The target was a GCN5 family acetyltransferase from Thiomicrospira aerophila.

Target sequence: MTHNGSFNQEKSNYSLHHETIRFSPKLAQLCKQAKQRKPQQGDQVFWLEHDSQALGLLRLRPLDGPDQGWLLRGLWVHPAWREQGLGSYLVASAIKDIQNINPLPIYAMATNQLDGFYQRLGFERLMDHNSPTSLQIQSKWQIWIYPS

Starting binder sequence: MTKLEIAKAIARDVLEDLEDGLTKASIETNSILIEAGQPNAPGKKLTEEQYKAVKEAVKSILSEE

Backbone model:
Amino acid sequence: MTHNGSFNQEKSNYSLHHETIRFSPKLAQLCKQAKQRKPQQGDQVFWLEHDSQALGLLRLRPLDGPDQGWLLRGLWVHPAWREQGLGSYLVASAIKDIQNINPLPIYAMATNQLDGFYQRLGFERLMDHNSPTSLQIQSKWQIWIYPS
Amino acid sequence: MTKLEIAKAIARDVLEDLEDGLTKASIETNSILIEAGQPNAPGKKLTEEQYKAVKEAVKSILSEE
Repeated sequence: MTHNGSFNQEKSNYSLHHETIRFSPKLAQLCKQAKQRKPQQGDQVFWLEHDSQALGLLRLRPLDGPDQGWLLRGLWVHPAWREQGLGSYLVASAIKDIQNINPLPIYAMATNQLDGFYQRLGFERLMDHNSPTSLQIQSKWQIWIYPS
Repeated sequence: MTKLEIAKAIARDVLEDLEDGLTKASIETNSILIEAGQPNAPGKKLTEEQYKAVKEAVKSILSEE
């Protein structure tokens, strides 16, 4: 048993899966467990496995139009494995994998309680001066961008 | 993409969830509910009032120019 750092050694027993066109029965069951709809055409789904158990997922949904980027949705980690950095690991791993394949921007929407989470992962606040009227009260949540 | 364009993409996705009968809050619906003064938590069931509020908010976003 080798130590490469506490979290990395624990993660050496984890398998990261990336599914795009065919979605496995394990992913379908994981979506049901996470109370999410099934993946749709165009989705890039990343999910984490440990000891043959699916423990978490996220999906990158294609934005409309050619080469516009990805909408990060559905980040979920099984409650029994939360607060161990698996959410951050899953997002960081998905970003690395998708940018090696198709380096487009990734957008996310979250409450400001998650500001530190996204900032540590390298996301930046999406800044423009033409904010929509329905989003004028944005002090409580943000749209984040991971630039390509 | 602008904030409005991304907000519309999120709104369309949320509307599809609601039309599929998913009545549990997502990160996005909770963010919308916070703006409406009716916060919830991801995975928690939406009340009837919250469901209507999210549906109205996403339709408003989709109609904005």

All structures and binding changes described here were predicted by computation, and none was measured.

## Round 1: L4F

L4F reduced predicted binding relative to the starting design. L4, in the binder's first helix, had rested against target P132. The variant could not be placed reliably, so a poor fit of the larger ring remained only a possibility.

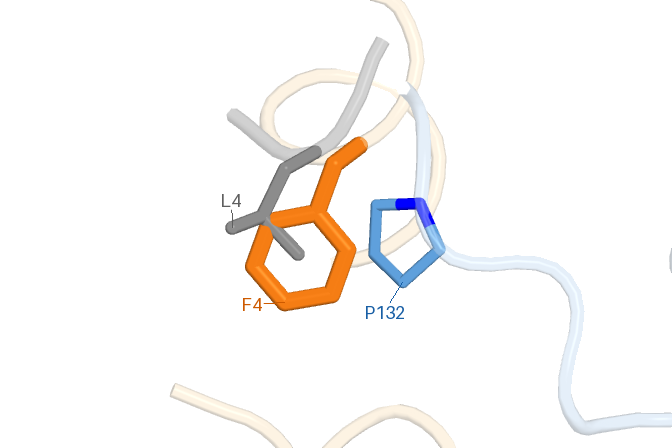
L4F beside target P132, with the old side chain in gray, the new one in orange and target residues in blue. Dashes in these pictures mark polar contacts in a single prediction; the text goes by what most predictions agree on, which may be fewer bonds.

## Round 2: D17Q

With D17Q, computed binding went down sharply. D17 in binder helix 1 had formed salt bridges with target R37 and R73. The variant's position was uncertain, but neutral glutamine cannot form such bridges, which probably contributed.

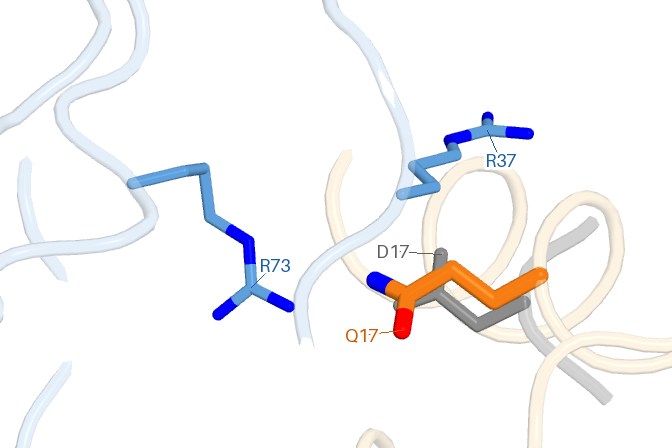
D17Q with target R37 and R73.

## Round 3: I6M

I6M ranked far lower than the starting design. I6 in binder helix 1 had nestled against target L63, Y107 and I143. No dependable arrangement emerged with methionine, which is also nonpolar, suggesting that isoleucine's branched shape mattered.

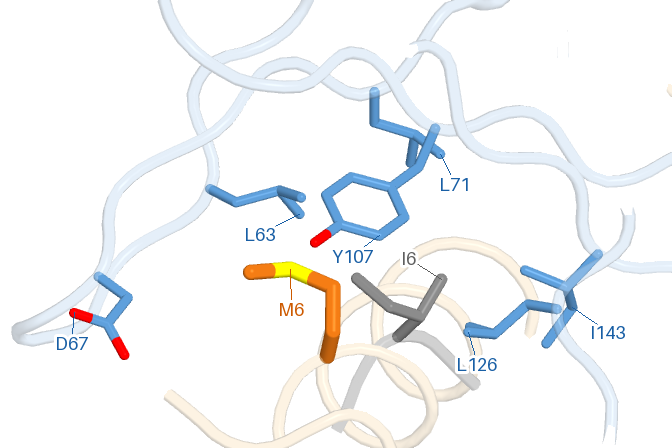
I6M among target residues including L63, Y107 and I143.

## Round 4: A7N

The A7N variant was predicted to bind much more weakly. A7 in binder helix 1 had touched target L135. The new contacts could not be established, though a polar amide plausibly suited this nonpolar neighbor poorly.

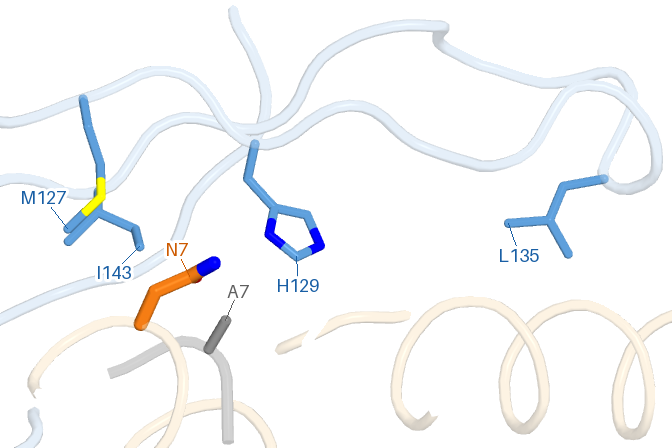
A7N with target M127, H129, L135 and I143.

## Round 5: K3N

K3N lowered computed binding. K3 in binder helix 1 had lain against target L126, D128 and I143, with its backbone hydrogen-bonded to D128. The shorter asparagine met target N130 instead, and the binder shifted. New contacts formed elsewhere, but binder M1 and I6 both left target L63, and I6 also left I143. Lysine's long nonpolar stem may have helped seat this end of the helix.

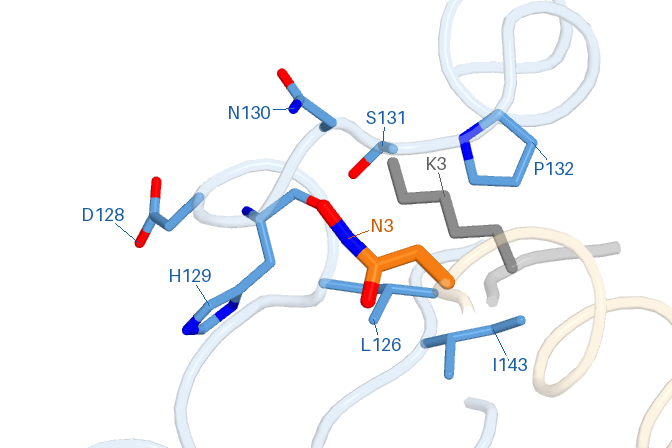
K3N near target L126, D128, N130 and I143.

## Round 6: M1E

Predicted binding was greatly reduced by M1E. The binder's N-terminal methionine had contacted target L63 and Q68, with a backbone hydrogen bond to Y107. The variant had no trustworthy placement; exchanging nonpolar packing for a charge was one likely cost.

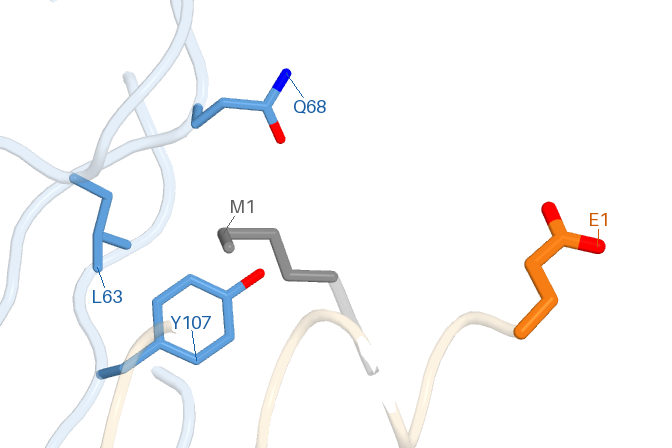
M1E overlaid on the earlier design's pose, with target L63, Q68 and Y107.

## Round 7: I6E

After I6E, computed binding fell steeply. The resulting complex was too uncertain to interpret, but burying a carboxylate against target L63, Y107 and I143 would be expected to cost energy. Neither a flexible nonpolar chain nor an acid had substituted for the binder's isoleucine.

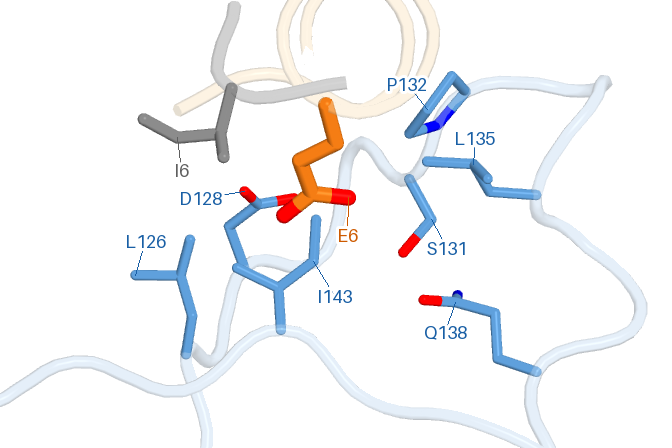
I6E superimposed on the earlier design's pose, near target L126, D128, L135 and I143.

## Round 8: I34G

I34G ranked lower than the starting design. I34 in binder helix 2 had leaned on target T111, whereas glycine only grazed target L75. The binder moved, and its L22 lost contact with target R37. Both the missing side chain and glycine's tendency to loosen helices could have contributed.

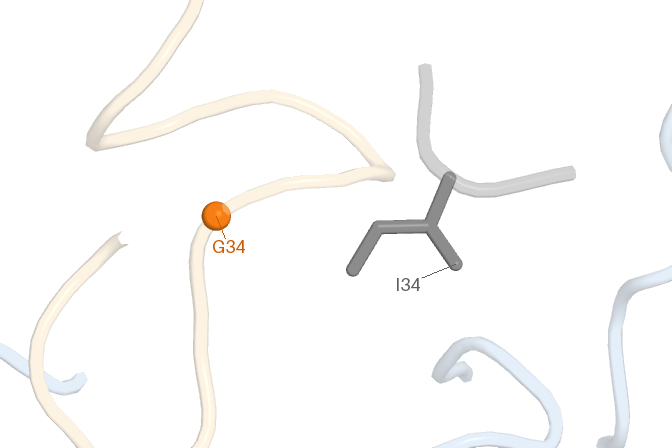
I34G with the old binder overlaid on the new pose and no target residue close enough to draw.

## Round 9: I61H

I61H was predicted to weaken binding greatly. I61 in binder helix 3 had made no consistent target contact, and the variant could not be positioned with confidence. The contacts did not explain the result.

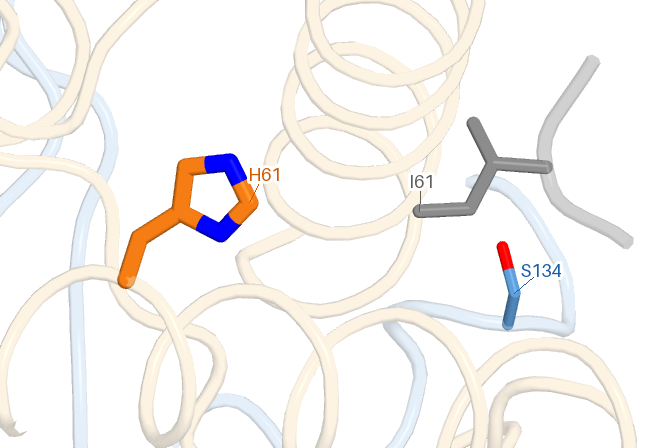
I61H laid onto the earlier design's pose, with target S134.

## Round 10: D17M

Computed binding went down with D17M. Methionine lay against target R37 but could not reproduce aspartate's salt bridges to R37 and R73. In the shifted complex, binder D20 paired with target R37 and binder N40 touched target R82. These contacts may have made the loss milder than with glutamine, though both results pointed to a preference for negative charge.

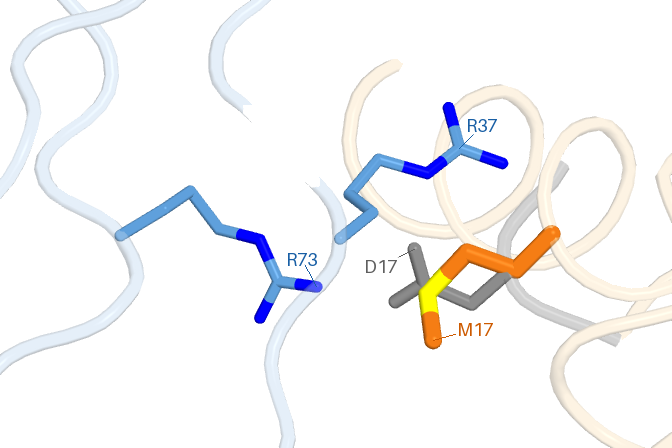
D17M with target R37 and R73.

## Round 11: A7L

A7L greatly improved predicted binding and was carried forward. Where alanine had touched target L135, leucine reached I137, W141 and I143. Binder K3 also gained packing against target W141 and hydrogen bonds to the backbones of Q138 and W141. Taken with A7N, this suggested a site that rewarded added bulk if it was nonpolar.

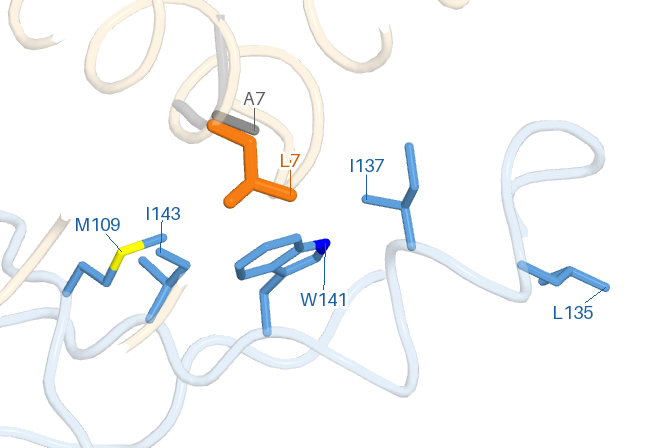
A7L among target M109, L135, I137, W141 and I143.

## Round 12: A25V

Adding A25V gave a variant that ranked lower than A7L alone, the best design so far. Neither residue at this binder loop position touched the target consistently, leaving the decline unexplained.

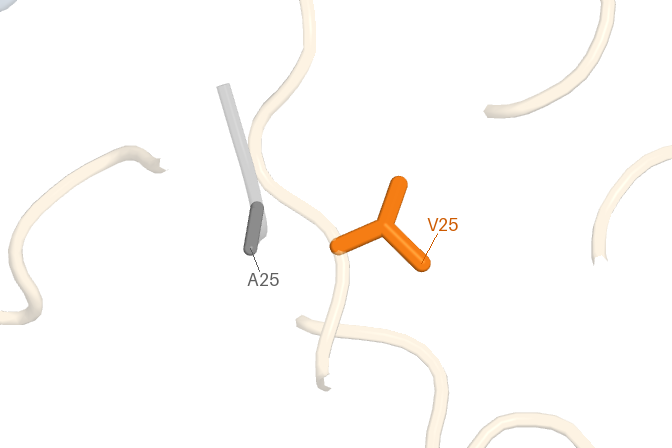
A25V with the old binder superimposed on the new pose and no target residue near enough to show.

## Round 13: V14E

V14E reduced predicted binding by a large margin. V14 in binder helix 1 had only brushed target R73, and glutamate formed a salt bridge with it. However, the binder shifted, and despite some gains at its N-terminus, K3 lost its contacts with target Q138 and W141. The new charge pair apparently did not repay the rearrangement.

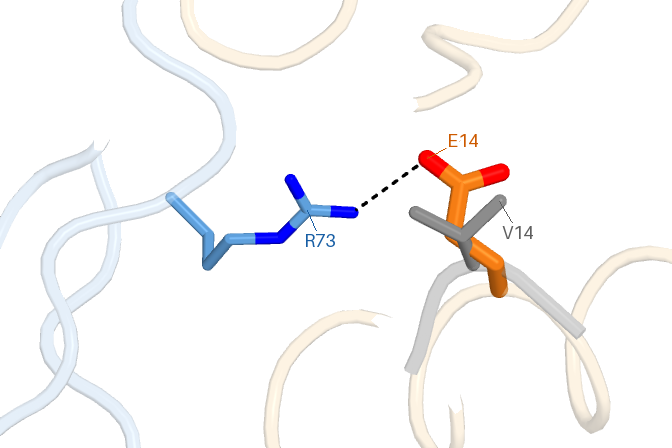
V14E beside target R73.

## Round 14: I61F

I61F ranked far below the best design so far. With A7L present, binder I61 had rested on target W141; phenylalanine merely skimmed target L135. The binder moved, and its K3 again lost target Q138 and W141. Since histidine had also fared poorly, a ring here may have disturbed the packing of helix 3.

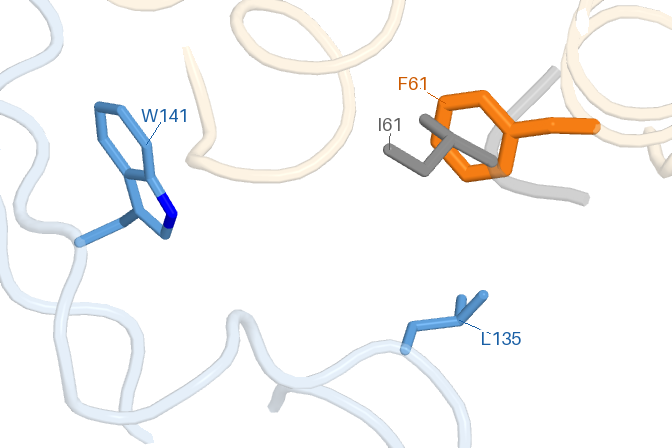
I61F with target L135 and W141.

## Round 15: K24Y

The K24Y variant was predicted to bind more tightly, and the change was kept alongside A7L. Both residues at this binder loop position lay against target K35. Tyrosine offered a broad surface without a like charge, a plausible advantage. Elsewhere, binder D17 gained packing against target R37 and binder S26 a hydrogen bond to target R73, while binder K3, L22 and I27 lost some packing.

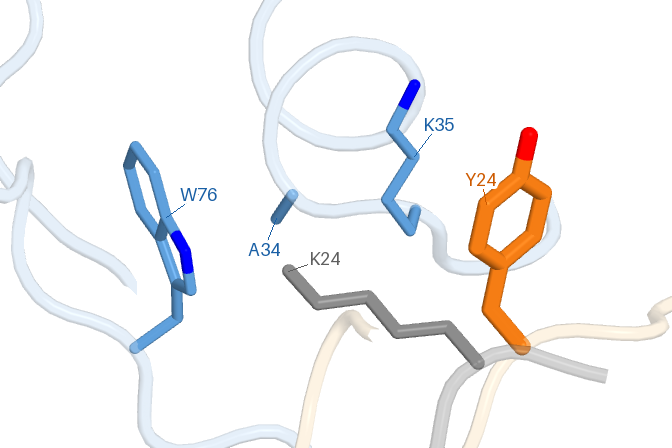
K24Y near target A34, K35 and W76.

## Round 16: E35M

With E35M, computed binding went up, and the change joined A7L/K24Y. E35 in binder helix 2 had contacted target K140 and W141, whereas methionine retained only W141. An uncharged chain probably suited the tryptophan ring better. Binder K3 exchanged its hydrogen bonds to the target backbone at Q138 and W141 for one at L135. Binder L4 and L7 gained contacts with target L135 and M109, respectively, while binder D13 lost its salt bridge to target R37.

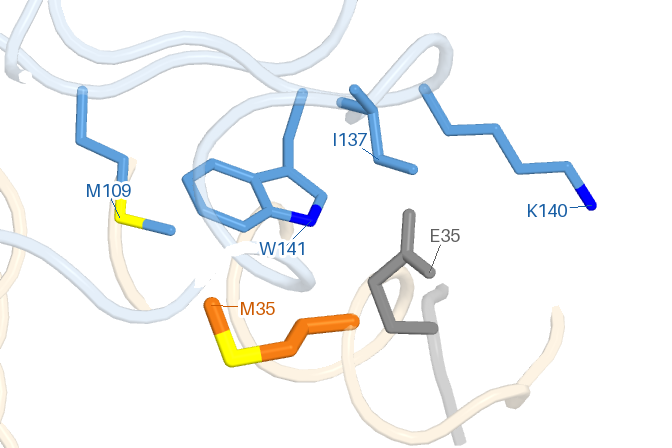
E35M with target M109, I137, K140 and W141.

## Round 17: D13Y

D13Y reduced predicted binding and was not retained. D13 in binder helix 1 had formed salt bridges with target R61 and R73. Tyrosine instead lay against target R61, L71 and R73 and hydrogen-bonded to the backbone of P62. Binder E16 lost its salt bridge to target R37, and binder L22 and I27 lost packing. Charge pairing seemed more valuable here than a larger contact surface.

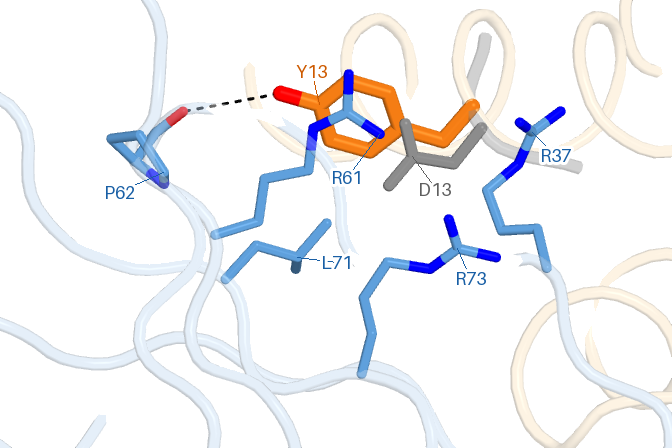
D13Y among target R37, R61, P62, L71 and R73.

## Final design and target preferences

The best design overall carried A7L/K24Y/E35M, ranked far higher than the start and had a confidently predicted interface.

Final binder sequence: MTKLEILKAIARDVLEDLEDGLTYASIETNSILIMAGQPNAPGKKLTEEQYKAVKEAVKSILSEE

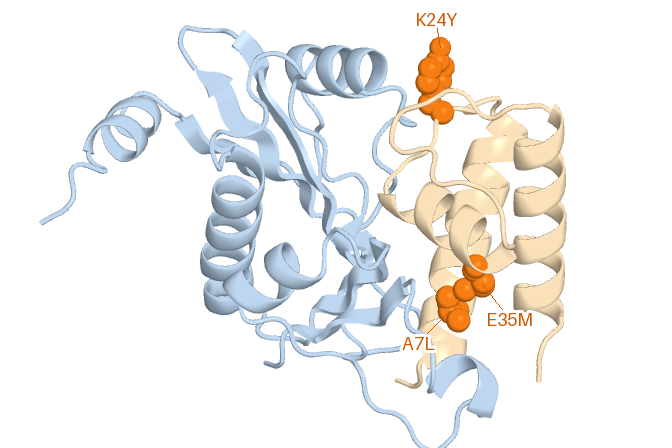
The final complex, with the target in pale blue, the binder in pale orange and side chains that differ from the start as orange spheres.

The predictions favored nonpolar packing at the binder's N-terminal end: M1 against target L63, branched I6 against L63, Y107 and I143, and the long stem of K3 against L126 and I143. Leucine was preferred to phenylalanine at binder position 4. At position 7, leucine gave the largest gain and finally sat against target M109, L135, W141 and I143.

Farther along helix 1, the predictions favored aspartates at binder positions 13 and 17, facing the cluster of target R37, R61 and R73. Beyond it, they favored binder Y24 against target K35, binder I34 against target T111 and binder M35 against target W141.

The changes they disfavored in the binder were polar or charged residues at positions 1, 6 and 7, methionine at 6, shorter side chains at 3 and 34, removal of either aspartate's charge and an added acid at 14. Valine at 25 and rings at 61 also ranked lower, so limited target contact did not make a position safe to change.